# Redesigning an Antibody Fv Against Cas2, Step by Step

The target is the CRISPR-associated endoribonuclease Cas2, and the binder is an antibody Fv, with each chain numbered sequentially.

Target sequence: MRVIVMFDLPVTTSKHMRTYRLFRKWLIETGFVMMQESIYSKIVLNPSAARFLIAQLKAREVNDGLIQALIITEKQFSSIEFIIGQIKSDTINDMRRLVII

Starting design, heavy and light chains: VH: DVQLQESGPSLVKPSQTLSLTCSVTGDSVTRNLFSWIRKFPGNRLEYMGYVDYDGESYYNPSLKSRISITRDTSKNQYYLDLNSVTTEDTATYYCANGINKYWGQGTLVTVSA VL: DIVLTQSPATLSVTPGNSVSLSCRASQSVLDFLHWYQQKSHESPRLLIKYADTRVSGIPSRFRGRGRGTRFRLSINSVETEDFGMYFCQQTNSPPLTFGGGTKLEIK

Predicted complex (target, then binder):
Amino acid sequence: MRVIVMFDLPVTTSKHMRTYRLFRKWLIETGFVMMQESIYSKIVLNPSAARFLIAQLKAREVNDGLIQALIITEKQFSSIEFIIGQIKSDTINDMRRLVII
Amino acid sequence: DVQLQESGPSLVKPSQTLSLTCSVTGDSVTRNLFSWIRKFPGNRLEYMGYVDYDGESYYNPSLKSRISITRDTSKNQYYLDLNSVTTEDTATYYCANGINKYWGQGTLVTVSA
Amino acid sequence: DIVLTQSPATLSVTPGNSVSLSCRASQSVLDFLHWYQQKSHESPRLLIKYADTRVSGIPSRFRGRGRGTRFRLSINSVETEDFGMYFCQQTNSPPLTFGGGTKLEIK
Repeated sequence: MRVIVMFDLPVTTSKHMRTYRLFRKWLIETGFVMMQESIYSKIVLNPSAARFLIAQLKAREVNDGLIQALIITEKQFSSIEFIIGQIKSDTINDMRRLVII
Repeated sequence: DVQLQESGPSLVKPSQTLSLTCSVTGDSVTRNLFSWIRKFPGNRLEYMGYVDYDGESYYNPSLKSRISITRDTSKNQYYLDLNSVTTEDTATYYCANGINKYWGQGTLVTVSA
Repeated sequence: DIVLTQSPATLSVTPGNSVSLSCRASQSVLDFLHWYQQKSHESPRLLIKYADTRVSGIPSRFRGRGRGTRFRLSINSVETEDFGMYFCQQTNSPPLTFGGGTKLEIK
């Protein structure tokens, strides 16, 4: 199963921009992979792990903007429809890249 | 503002069950993770477990056969039950919310015959 | 379980001097390490969250550093109200373990 994180954070001040960069850095370091701009996913083992991850997100206390999280199954994730754009790599074991147009 | 307050007996006899209540205000037990933590004489802190926002519990493996953490969403409370206590369970018990941002005042529980 | 090892166990200091406390994790906790102060008969007080971020109202003489497995709490020019117990805690994965503590006492 996966946790999907979607966010819209302000970038109008130097403090806002620092908060944005640190939050995005934290997602990547925690094992999230970018699906598209401001949408990240992480594979988790079970529902309890997903809810702990969401508790960690809440504990970050990003105070301005919007951050949303959704728990989905691998079947739901594999059912994502690409209306436009596609993943440009067919050598998945070497490099992974998500391209959405 | 979030506030947490522990309540329950201060004295429990060996082999009985220790039961504590944490009353939560300023947050919902359905919207956060809520923990129990204890401090032994000699200043050692032990993380006991939590109930998550979906009502499922995690227990420290060291306590797994003896511990239960539950909640009551209508009262906005969560509970600790520790079975078969011994004098080694004498400690100050704390409730805490989130990833331990807010702590209760703590309650000393003495296990003595 | 992630074991946190704090050193030294006791640190004696004259007020006005500076000190550094250590916390080492048995595996990486990224920045999910937090520092608490606990004085006698009080609840733990969060000083530093996420390795280096002071909580609002905490004096600037407290400074946290570190990432991964090695973390330090520095107190510049220790004041008399700083004496007590200091704990690190990791929140990277359950159980959310604590270090054994460092007692800061007057020399």

Every structure and every outcome here is computed, not measured, so real binding could turn out differently at the bench.

## Heavy-chain aspartate 52 to tyrosine, heavy-chain tyrosine 53 to phenylalanine, light-chain threonine 91 to arginine

Together, these three substitutions seem to diminish predicted affinity, and by a large margin. The parent, which for now is the starting design, stays as it is. In it, heavy-chain Asp52 and Tyr53 sit in CDR-H2. Asp52 forms a salt bridge with the target's Arg51, and Tyr53 packs against the target's Arg51 and Ile54. Light-chain Thr91, in CDR-L3, makes a backbone hydrogen bond to the target's Gln56. The model gives no reliable placement for the variant, so we can't read its new contacts. One plausible cost is the negative charge lost opposite Arg51, but the three changes can't be separated.

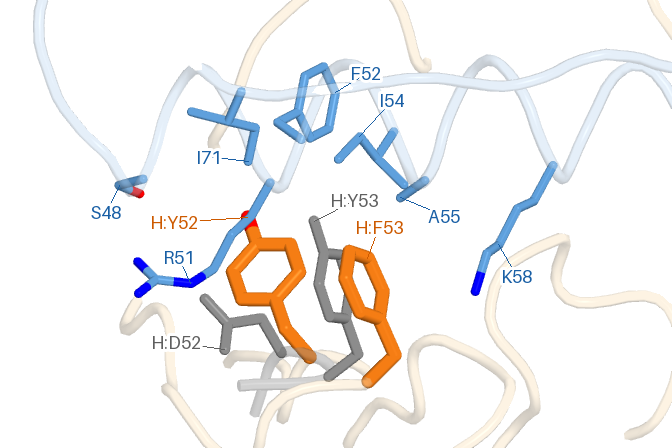
Close-up of heavy-chain tyrosine 53 to phenylalanine and aspartate 52 to tyrosine, with the old side chains gray, the new ones orange and target residues including Arg51, Ile54 and Lys58 blue. Here and below, any dashes link polar atoms that lie close in one sampled model; the discussion ignores those that don't recur across predictions.

## Heavy-chain leucine 33 to glycine, heavy-chain tyrosine 50 to asparagine, light-chain serine 93 to methionine

So here's the deal with this triple variant: it is predicted to bind the target much worse, and the parent stands. Heavy-chain Leu33, in CDR-H1, packs on the target's Phe52 and Ala55. Heavy-chain Tyr50, in CDR-H2, also packs on Phe52. Light-chain Ser93 makes only marginal contact with that same phenylalanine. Again the model can't settle on a placement. A reasonable inference is that glycine and asparagine offer too little nonpolar surface to cover Phe52, though the methionine may contribute too.

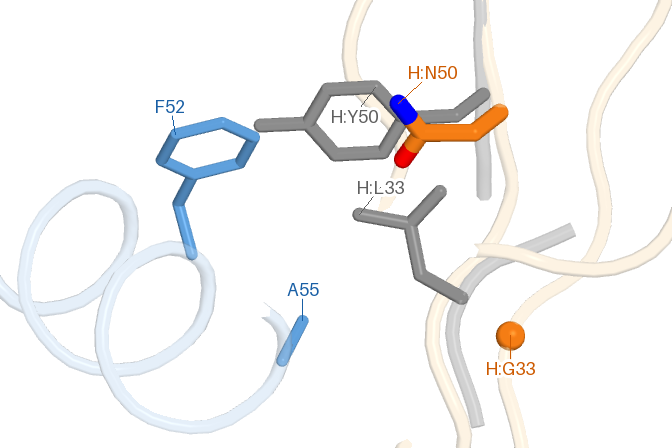
Close-up of heavy-chain leucine 33 to glycine and tyrosine 50 to asparagine, the variant laid onto the earlier design's pose, with the target's Phe52 and Ala55.

## Light-chain tyrosine 50 to arginine

When introduced into this binder, light-chain tyrosine 50 to arginine has essentially no predicted effect on binding, so it is not carried forward. In CDR-L2, the parent's Tyr50 side chain hydrogen-bonds to the backbone of the target's Ala59 and packs on the target's Arg60. Arginine keeps both contacts and adds a salt bridge to the target's Glu61. It also places its positive charge near that of Arg60. Perhaps the new attraction and the new repulsion roughly cancel.

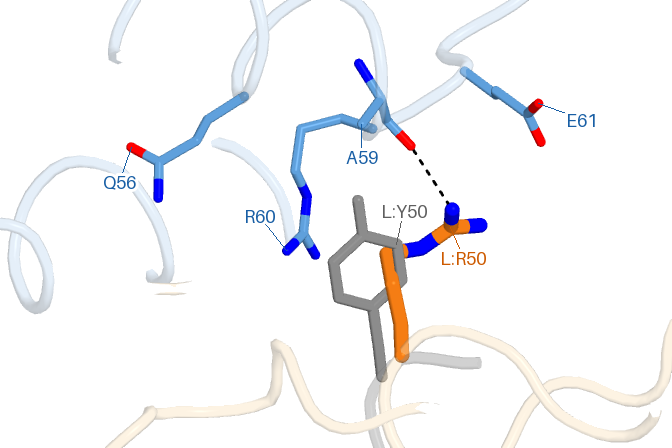
Close-up of light-chain tyrosine 50 to arginine, with the target's Gln56, Ala59, Arg60 and Glu61.

## Light-chain leucine 30 to tyrosine

It is light-chain leucine 30 to tyrosine that is being evaluated, and the resulting binder is predicted to be looser than the parent, which stays. Leu30, in CDR-L1, only grazes the target's Glu29 and Thr30. Tyrosine packs on both. On contacts alone this looks like a gain, so the contacts don't explain the result. The larger aromatic ring may simply cost more to accommodate than it returns.

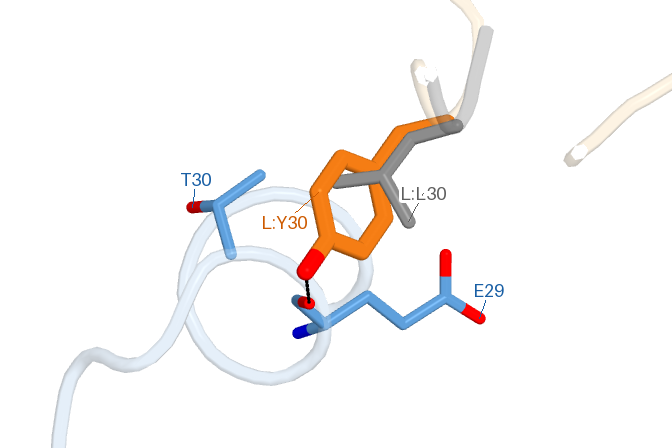
Close-up of light-chain leucine 30 to tyrosine, with the target's Glu29 and Thr30.

## Light-chain phenylalanine 32 to methionine

The substitution is light-chain phenylalanine 32 to methionine, and the predicted binding call is improved relative to the parent. Methionine 32 is carried forward in the new parent. In CDR-L1, Phe32 packs on the target's Trp26 and Gln56, and Met32 packs on the same two residues. The contact list therefore doesn't tell us where the gain comes from. Methionine is nonpolar like phenylalanine but more flexible, which may let it settle better against Trp26.

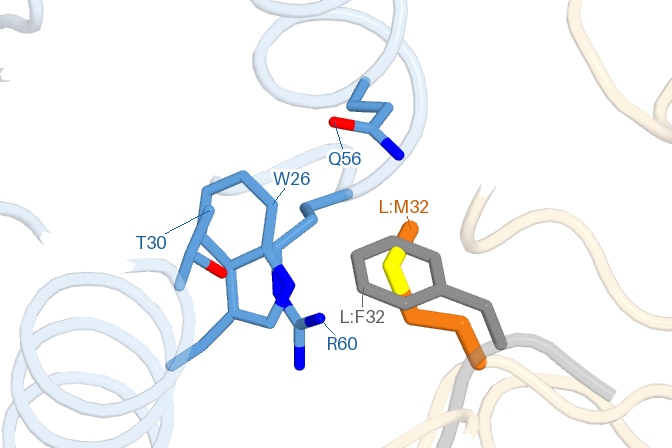
Close-up of light-chain phenylalanine 32 to methionine, with the target's Trp26, Thr30, Gln56 and Arg60.

## Light-chain aspartate 31 to proline

Light-chain aspartate 31 to proline seems to diminish predicted affinity sharply, and the parent is kept. Asp31 is next door in CDR-L1, where it forms a salt bridge with the target's Arg60. Proline has no charge to offer, and it makes only slight contact with the target's Glu29. The whole predicted pose changes as well. Losing the charge pair is the likeliest reason, though the altered pose makes a residue-by-residue reading less certain.

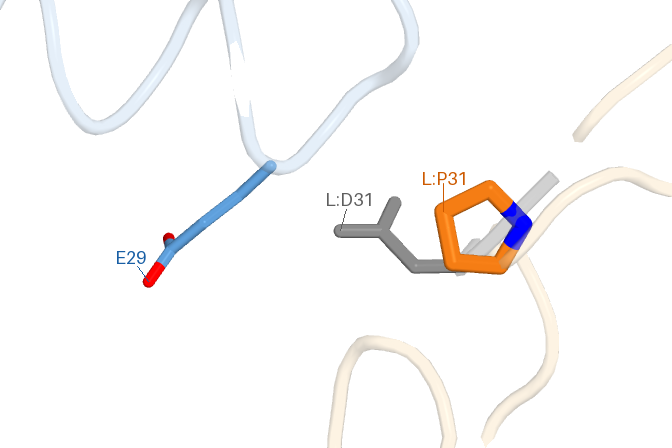
Close-up of light-chain aspartate 31 to proline, the old binder laid onto the new pose, with the target's Glu29.

## Heavy-chain arginine 31 to lysine, heavy-chain isoleucine 99 to valine, light-chain asparagine 92 to threonine

So here's the deal with this variant: it is predicted to bind the target about the same, and none of its substitutions is carried forward. Heavy-chain residue 31, in CDR-H1, keeps its backbone hydrogen bond to the target's Lys58. Light-chain residue 92, in CDR-L3, keeps its own to the target's Gln56. Heavy-chain Ile99, in CDR-H3, packs on the target's Phe52, Ala55, Gln56 and Ala59, while the smaller valine reaches only the two alanines. These are conservative swaps, and that probably explains the flat result.

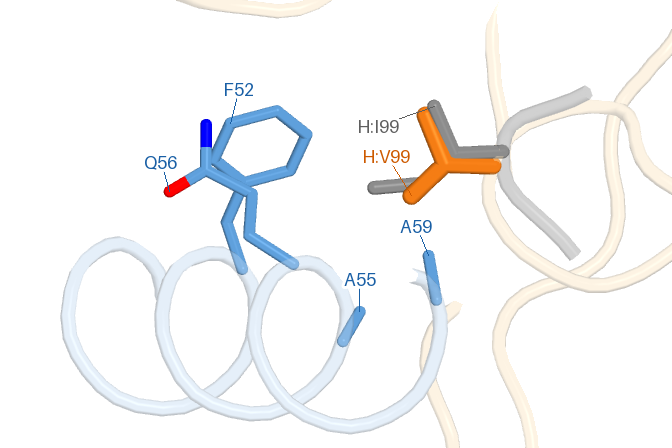
Close-up of heavy-chain isoleucine 99 to valine, with the target's Phe52, Ala55, Gln56 and Ala59.

## Heavy-chain aspartate 54 to glutamate, light-chain aspartate 52 to tyrosine, light-chain asparagine 92 to leucine

When introduced into this binder, these three together have next to no predicted effect on binding, and the parent stays. In CDR-H2, heavy-chain Glu54 still packs on the target's Arg51 but loses Asp54's salt bridge. Nearby heavy-chain Glu56 picks up a salt bridge to Arg51 and a hydrogen bond to the target's Ser48. That handover may be why little changes. In CDR-L2, light-chain Asp52 gives up a salt bridge with the target's Arg18. Light-chain Leu92 retains the backbone hydrogen bond to the target's Gln56.

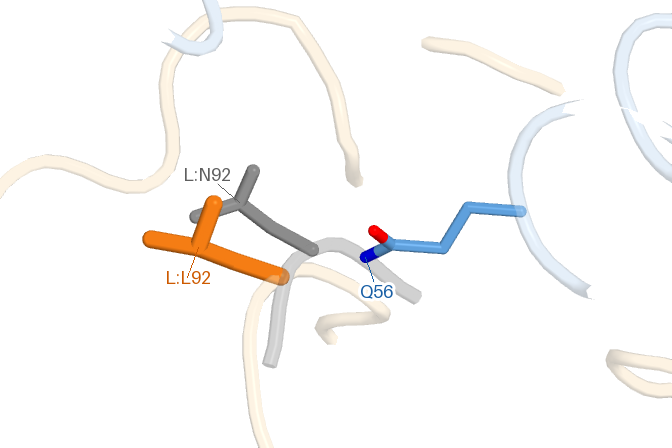
Close-up of light-chain asparagine 92 to leucine, with the target's Gln56.

## Light-chain asparagine 92 to methionine

It is light-chain asparagine 92 to methionine that is being evaluated, and the resulting binder is predicted to be about as tight as the parent, so the parent is unchanged. The hydrogen bond to the target's Gln56 comes from the backbone of residue 92, and it survives. That likely explains why the side chain matters little. Light-chain Met32 does lose its packing on Gln56, with no visible penalty.

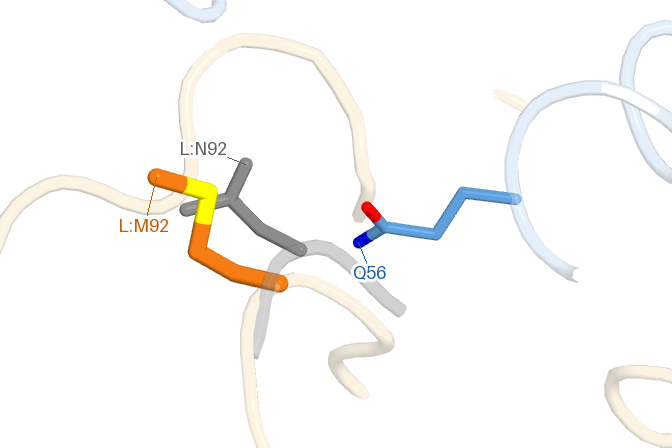
Close-up of light-chain asparagine 92 to methionine, with the target's Gln56.

## Heavy-chain lysine 101 to arginine, light-chain leucine 30 to isoleucine, light-chain aspartate 52 to glutamate

The substitutions are these three, and the predicted binding call is improved relative to the parent. All three are carried forward. In CDR-H3, heavy-chain Arg101 keeps the positive charge and the salt bridge to the target's Glu61. Light-chain Ile30 packs on the target's Glu29 and Thr30, where Leu30 packs on Glu29 alone. Light-chain Glu52 loses the contact with the target's Arg18, so that contact isn't essential. The better-placed Ile30 may help, but nothing here isolates it from its companions.

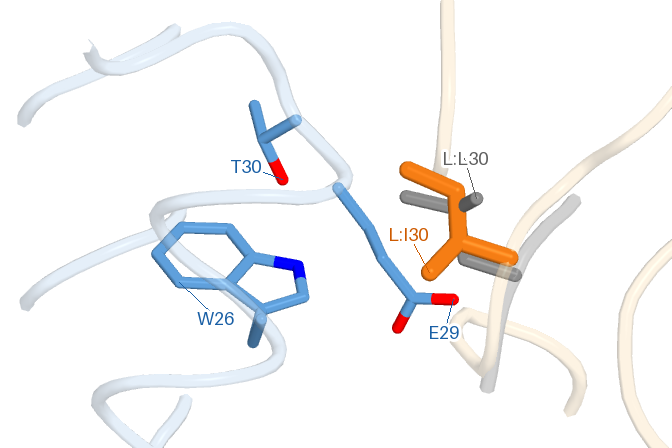
Close-up of light-chain leucine 30 to isoleucine, with the target's Trp26, Glu29 and Thr30.

## Heavy-chain isoleucine 99 to glutamate

Heavy-chain isoleucine 99 to glutamate seems to diminish predicted affinity by a large margin, and the parent stays. Ile99 packs on the target's Phe52, Ala55, Gln56 and Ala59. Glutamate loses all of that, and its negative charge lies close to the target's Glu61. A charged side chain in a largely nonpolar spot, near a like charge, is a sensible explanation.

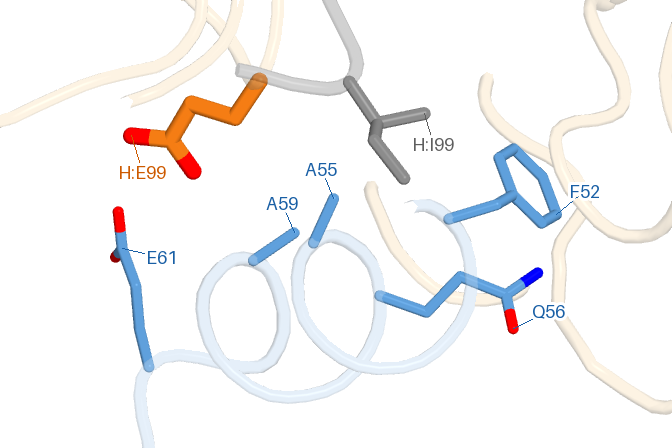
Close-up of heavy-chain isoleucine 99 to glutamate, with the target's Phe52, Ala55, Gln56, Ala59 and Glu61.

## Heavy-chain aspartate 52 to tryptophan, light-chain tyrosine 50 to glutamine, light-chain leucine 96 to lysine

So here's the deal with this variant: it is predicted to bind the target much worse, and the parent remains. Heavy-chain Trp52 packs on the target's Arg51, Ile54 and Ala55, but it can't replace aspartate's salt bridge with Arg51. Light-chain Gln50 keeps its hydrogen bond to the backbone of Ala59, and light-chain Lys96, in CDR-L3, still packs on Phe52. Meanwhile, heavy-chain Leu33 and Tyr50 both lose their packing on Phe52. The missing negative charge may matter, but the blame can't be divided.

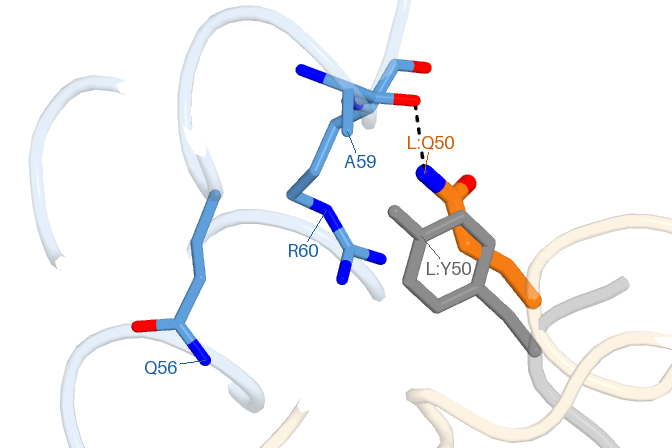
Close-up of light-chain tyrosine 50 to glutamine, with the target's Gln56, Ala59 and Arg60.

## Heavy-chain aspartate 52 to arginine, light-chain aspartate 31 to alanine, light-chain threonine 91 to asparagine

When introduced into this binder, this trio impairs predicted binding to the target, and the parent holds. The pose changes. Heavy-chain Arg52 now contacts the target's Lys58 instead of pairing with Arg51. Light-chain Ala31 has no steady contact, so the salt bridge with Arg60 is gone. Light-chain Asn91 moves its backbone hydrogen bond from Gln56 to Arg60. Two acidic side chains facing target arginines are lost at once, which plausibly hurts.

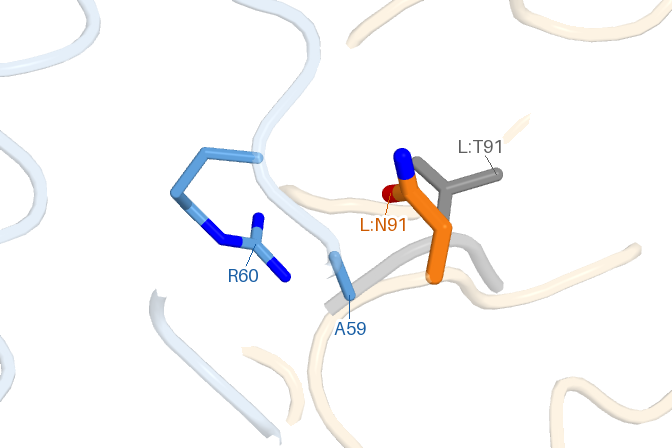
Close-up of light-chain threonine 91 to asparagine, the old binder laid onto the new pose, with the target's Ala59 and Arg60.

## Heavy-chain aspartate 54 to glutamate, light-chain threonine 91 to serine, light-chain proline 94 to glycine

It is this combination that is being evaluated, and the resulting binder is predicted to be looser than the parent, which stays. Heavy-chain Glu54 again passes the Arg51 salt bridge to Glu56. Light-chain Ser91 keeps the backbone hydrogen bond to the target's Gln56, while light-chain Asn92 loses its own. In CDR-L3, Pro94 packs on the target's Phe52, and glycine, with no side chain to speak of, makes no steady contact. That lost packing is a candidate cause, not an isolated one.

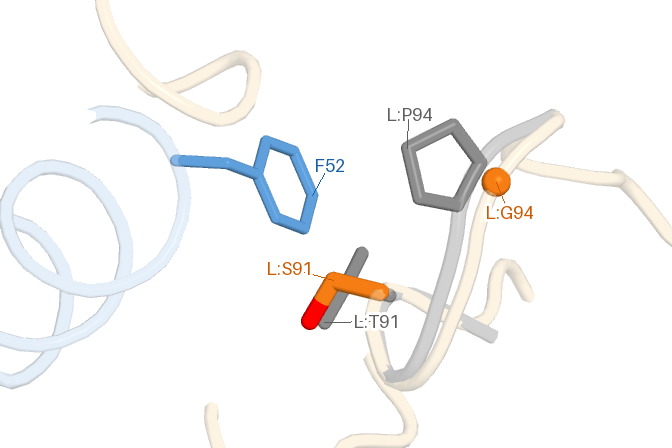
Close-up of light-chain threonine 91 to serine and proline 94 to glycine, with the target's Phe52.

## Heavy-chain tyrosine 50 to histidine, heavy-chain tyrosine 53 to leucine, light-chain aspartate 31 to glutamine

The substitutions are these three, and the predicted binding call is weakened relative to the parent, which is retained. Heavy-chain His50 still packs on the target's Phe52. Heavy-chain Leu53 leaves Arg51 and Ile54 for Ala55, Lys58 and Ala59. Light-chain Gln31 is polar but uncharged, and the salt bridge with Arg60 disappears. The pose shifts too, and heavy-chain Asp52 loses Arg51. Lost charge pairing is a fair inference, with the share of each substitution unknown.

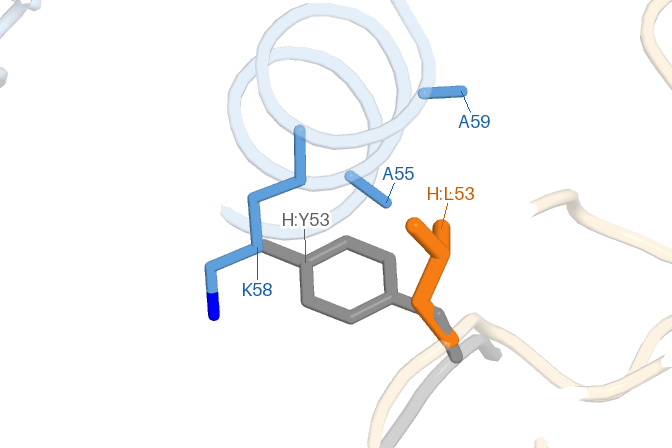
Close-up of heavy-chain tyrosine 53 to leucine, the old binder laid onto the new pose, with the target's Ala55, Lys58 and Ala59.

## Heavy-chain tyrosine 53 to glutamate, heavy-chain glutamate 56 to tyrosine, light-chain proline 94 to alanine

Together, these substitutions seem to diminish predicted affinity, and the parent stays. Heavy-chain Glu53 gains a salt bridge with the target's Lys58 but gives up tyrosine's packing on Arg51 and Ile54. Heavy-chain Tyr56 still packs on Arg51. Light-chain Ala94 scarcely reaches Phe52, and heavy-chain Leu33 loses both Phe52 and Ala55. The new salt bridge apparently doesn't make up for the reduced nonpolar packing.

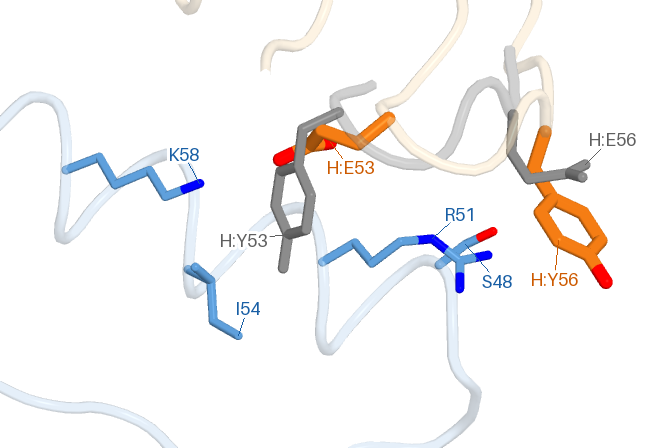
Close-up of heavy-chain tyrosine 53 to glutamate and glutamate 56 to tyrosine, with the target's Ser48, Arg51, Ile54 and Lys58.

## Heavy-chain aspartate 54 to glutamate, light-chain tyrosine 50 to arginine, light-chain asparagine 92 to methionine

So here's the deal with this variant: it is predicted to bind the target better, and all three substitutions are carried forward. Heavy-chain Glu54 keeps its packing on the target's Arg51 without the salt bridge. Light-chain Arg50 holds the backbone of Ala59, packs on Arg60 and gains the salt bridge to Glu61. Light-chain Met92 keeps the backbone hydrogen bond to Gln56. The Glu61 pairing may contribute, yet arginine 50 alone, and methionine 92 alone, look neutral in earlier parents. The gain belongs to the combination in this background.

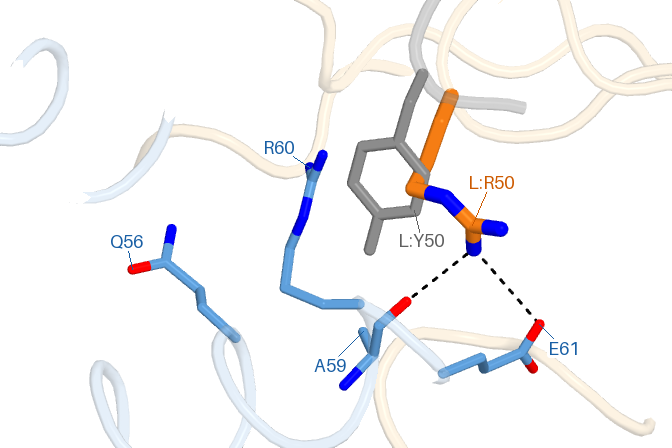
Close-up of light-chain tyrosine 50 to arginine, with the target's Gln56, Ala59, Arg60 and Glu61.

## Heavy-chain tyrosine 50 to asparagine, light-chain isoleucine 30 to phenylalanine, light-chain threonine 91 to valine

When introduced into this binder, these three impair predicted binding to the target, so the parent stays. Heavy-chain Asn50 has no steady contact, leaving Phe52 without tyrosine's packing. Light-chain Phe30 keeps Glu29 but loses Thr30. Light-chain Val91 preserves the backbone hydrogen bond to Gln56, while light-chain Arg50 drops its salt bridge with Glu61. The small, polar asparagine is a likely contributor, though not a proven one.

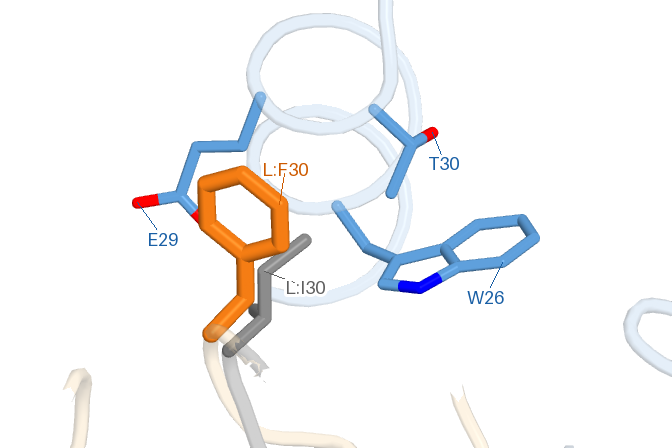
Close-up of light-chain isoleucine 30 to phenylalanine, with the target's Trp26, Glu29 and Thr30.

## The overall best design

The best design is the parent from the step before last. It carries heavy-chain glutamate 54 and arginine 101, and light-chain isoleucine 30, methionine 32, arginine 50, glutamate 52 and methionine 92. It is predicted to bind far better than the starting design.

Final design, heavy and light chains: VH: DVQLQESGPSLVKPSQTLSLTCSVTGDSVTRNLFSWIRKFPGNRLEYMGYVDYEGESYYNPSLKSRISITRDTSKNQYYLDLNSVTTEDTATYYCANGINRYWGQGTLVTVSA VL: DIVLTQSPATLSVTPGNSVSLSCRASQSVIDMLHWYQQKSHESPRLLIKRAETRVSGIPSRFRGRGRGTRFRLSINSVETEDFGMYFCQQTMSPPLTFGGGTKLEIK

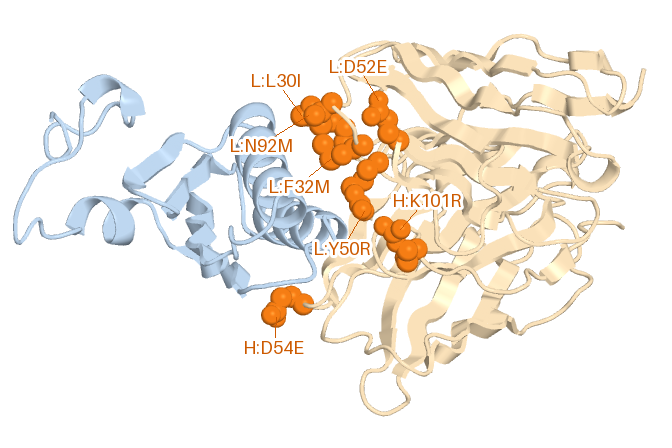
The whole final complex, with the target pale blue, the binder pale orange and the side chains that differ from the start shown as orange spheres.

## What this target wants from a binder

The predictions favor nonpolar cover over the target's Phe52 and its neighboring alanines. Heavy-chain position 99 is the clearest case: isoleucine works, valine is tolerated in combination, and glutamate alone is heavily penalized. Heavy-chain Leu33 and Tyr50 and light-chain Pro94 serve the same patch. Every variant that changes them is predicted to be worse, though always alongside other substitutions.

Next, match the charges. The target's Arg51 and Arg60 favor acidic partners, namely heavy-chain Asp52 and light-chain Asp31. Proline at light-chain 31 fails on its own, while the other replacements at these two positions fail only in company. Heavy-chain 54 accepts aspartate or glutamate, with Glu56 able to take over the Arg51 salt bridge. The target's Glu61 favors basic partners, such as arginine at heavy-chain 101 and light-chain 50.

In CDR-L1, methionine at light-chain 32 is the one gain seen in isolation. At light-chain 30, isoleucine sits in the better designs. Tyrosine there is worse alone, and phenylalanine is worse in company, so large aromatics look unwise.

Light-chain 92 is forgiving, because its contact comes from the backbone. Keep heavy-chain Tyr53 and light-chain Thr91 too, with less confidence: their replacements lose every time, but never alone.

Above all, the predictions advise against putting a charge into the nonpolar patch, removing acids that face arginines, or trusting a new contact to mean tighter binding.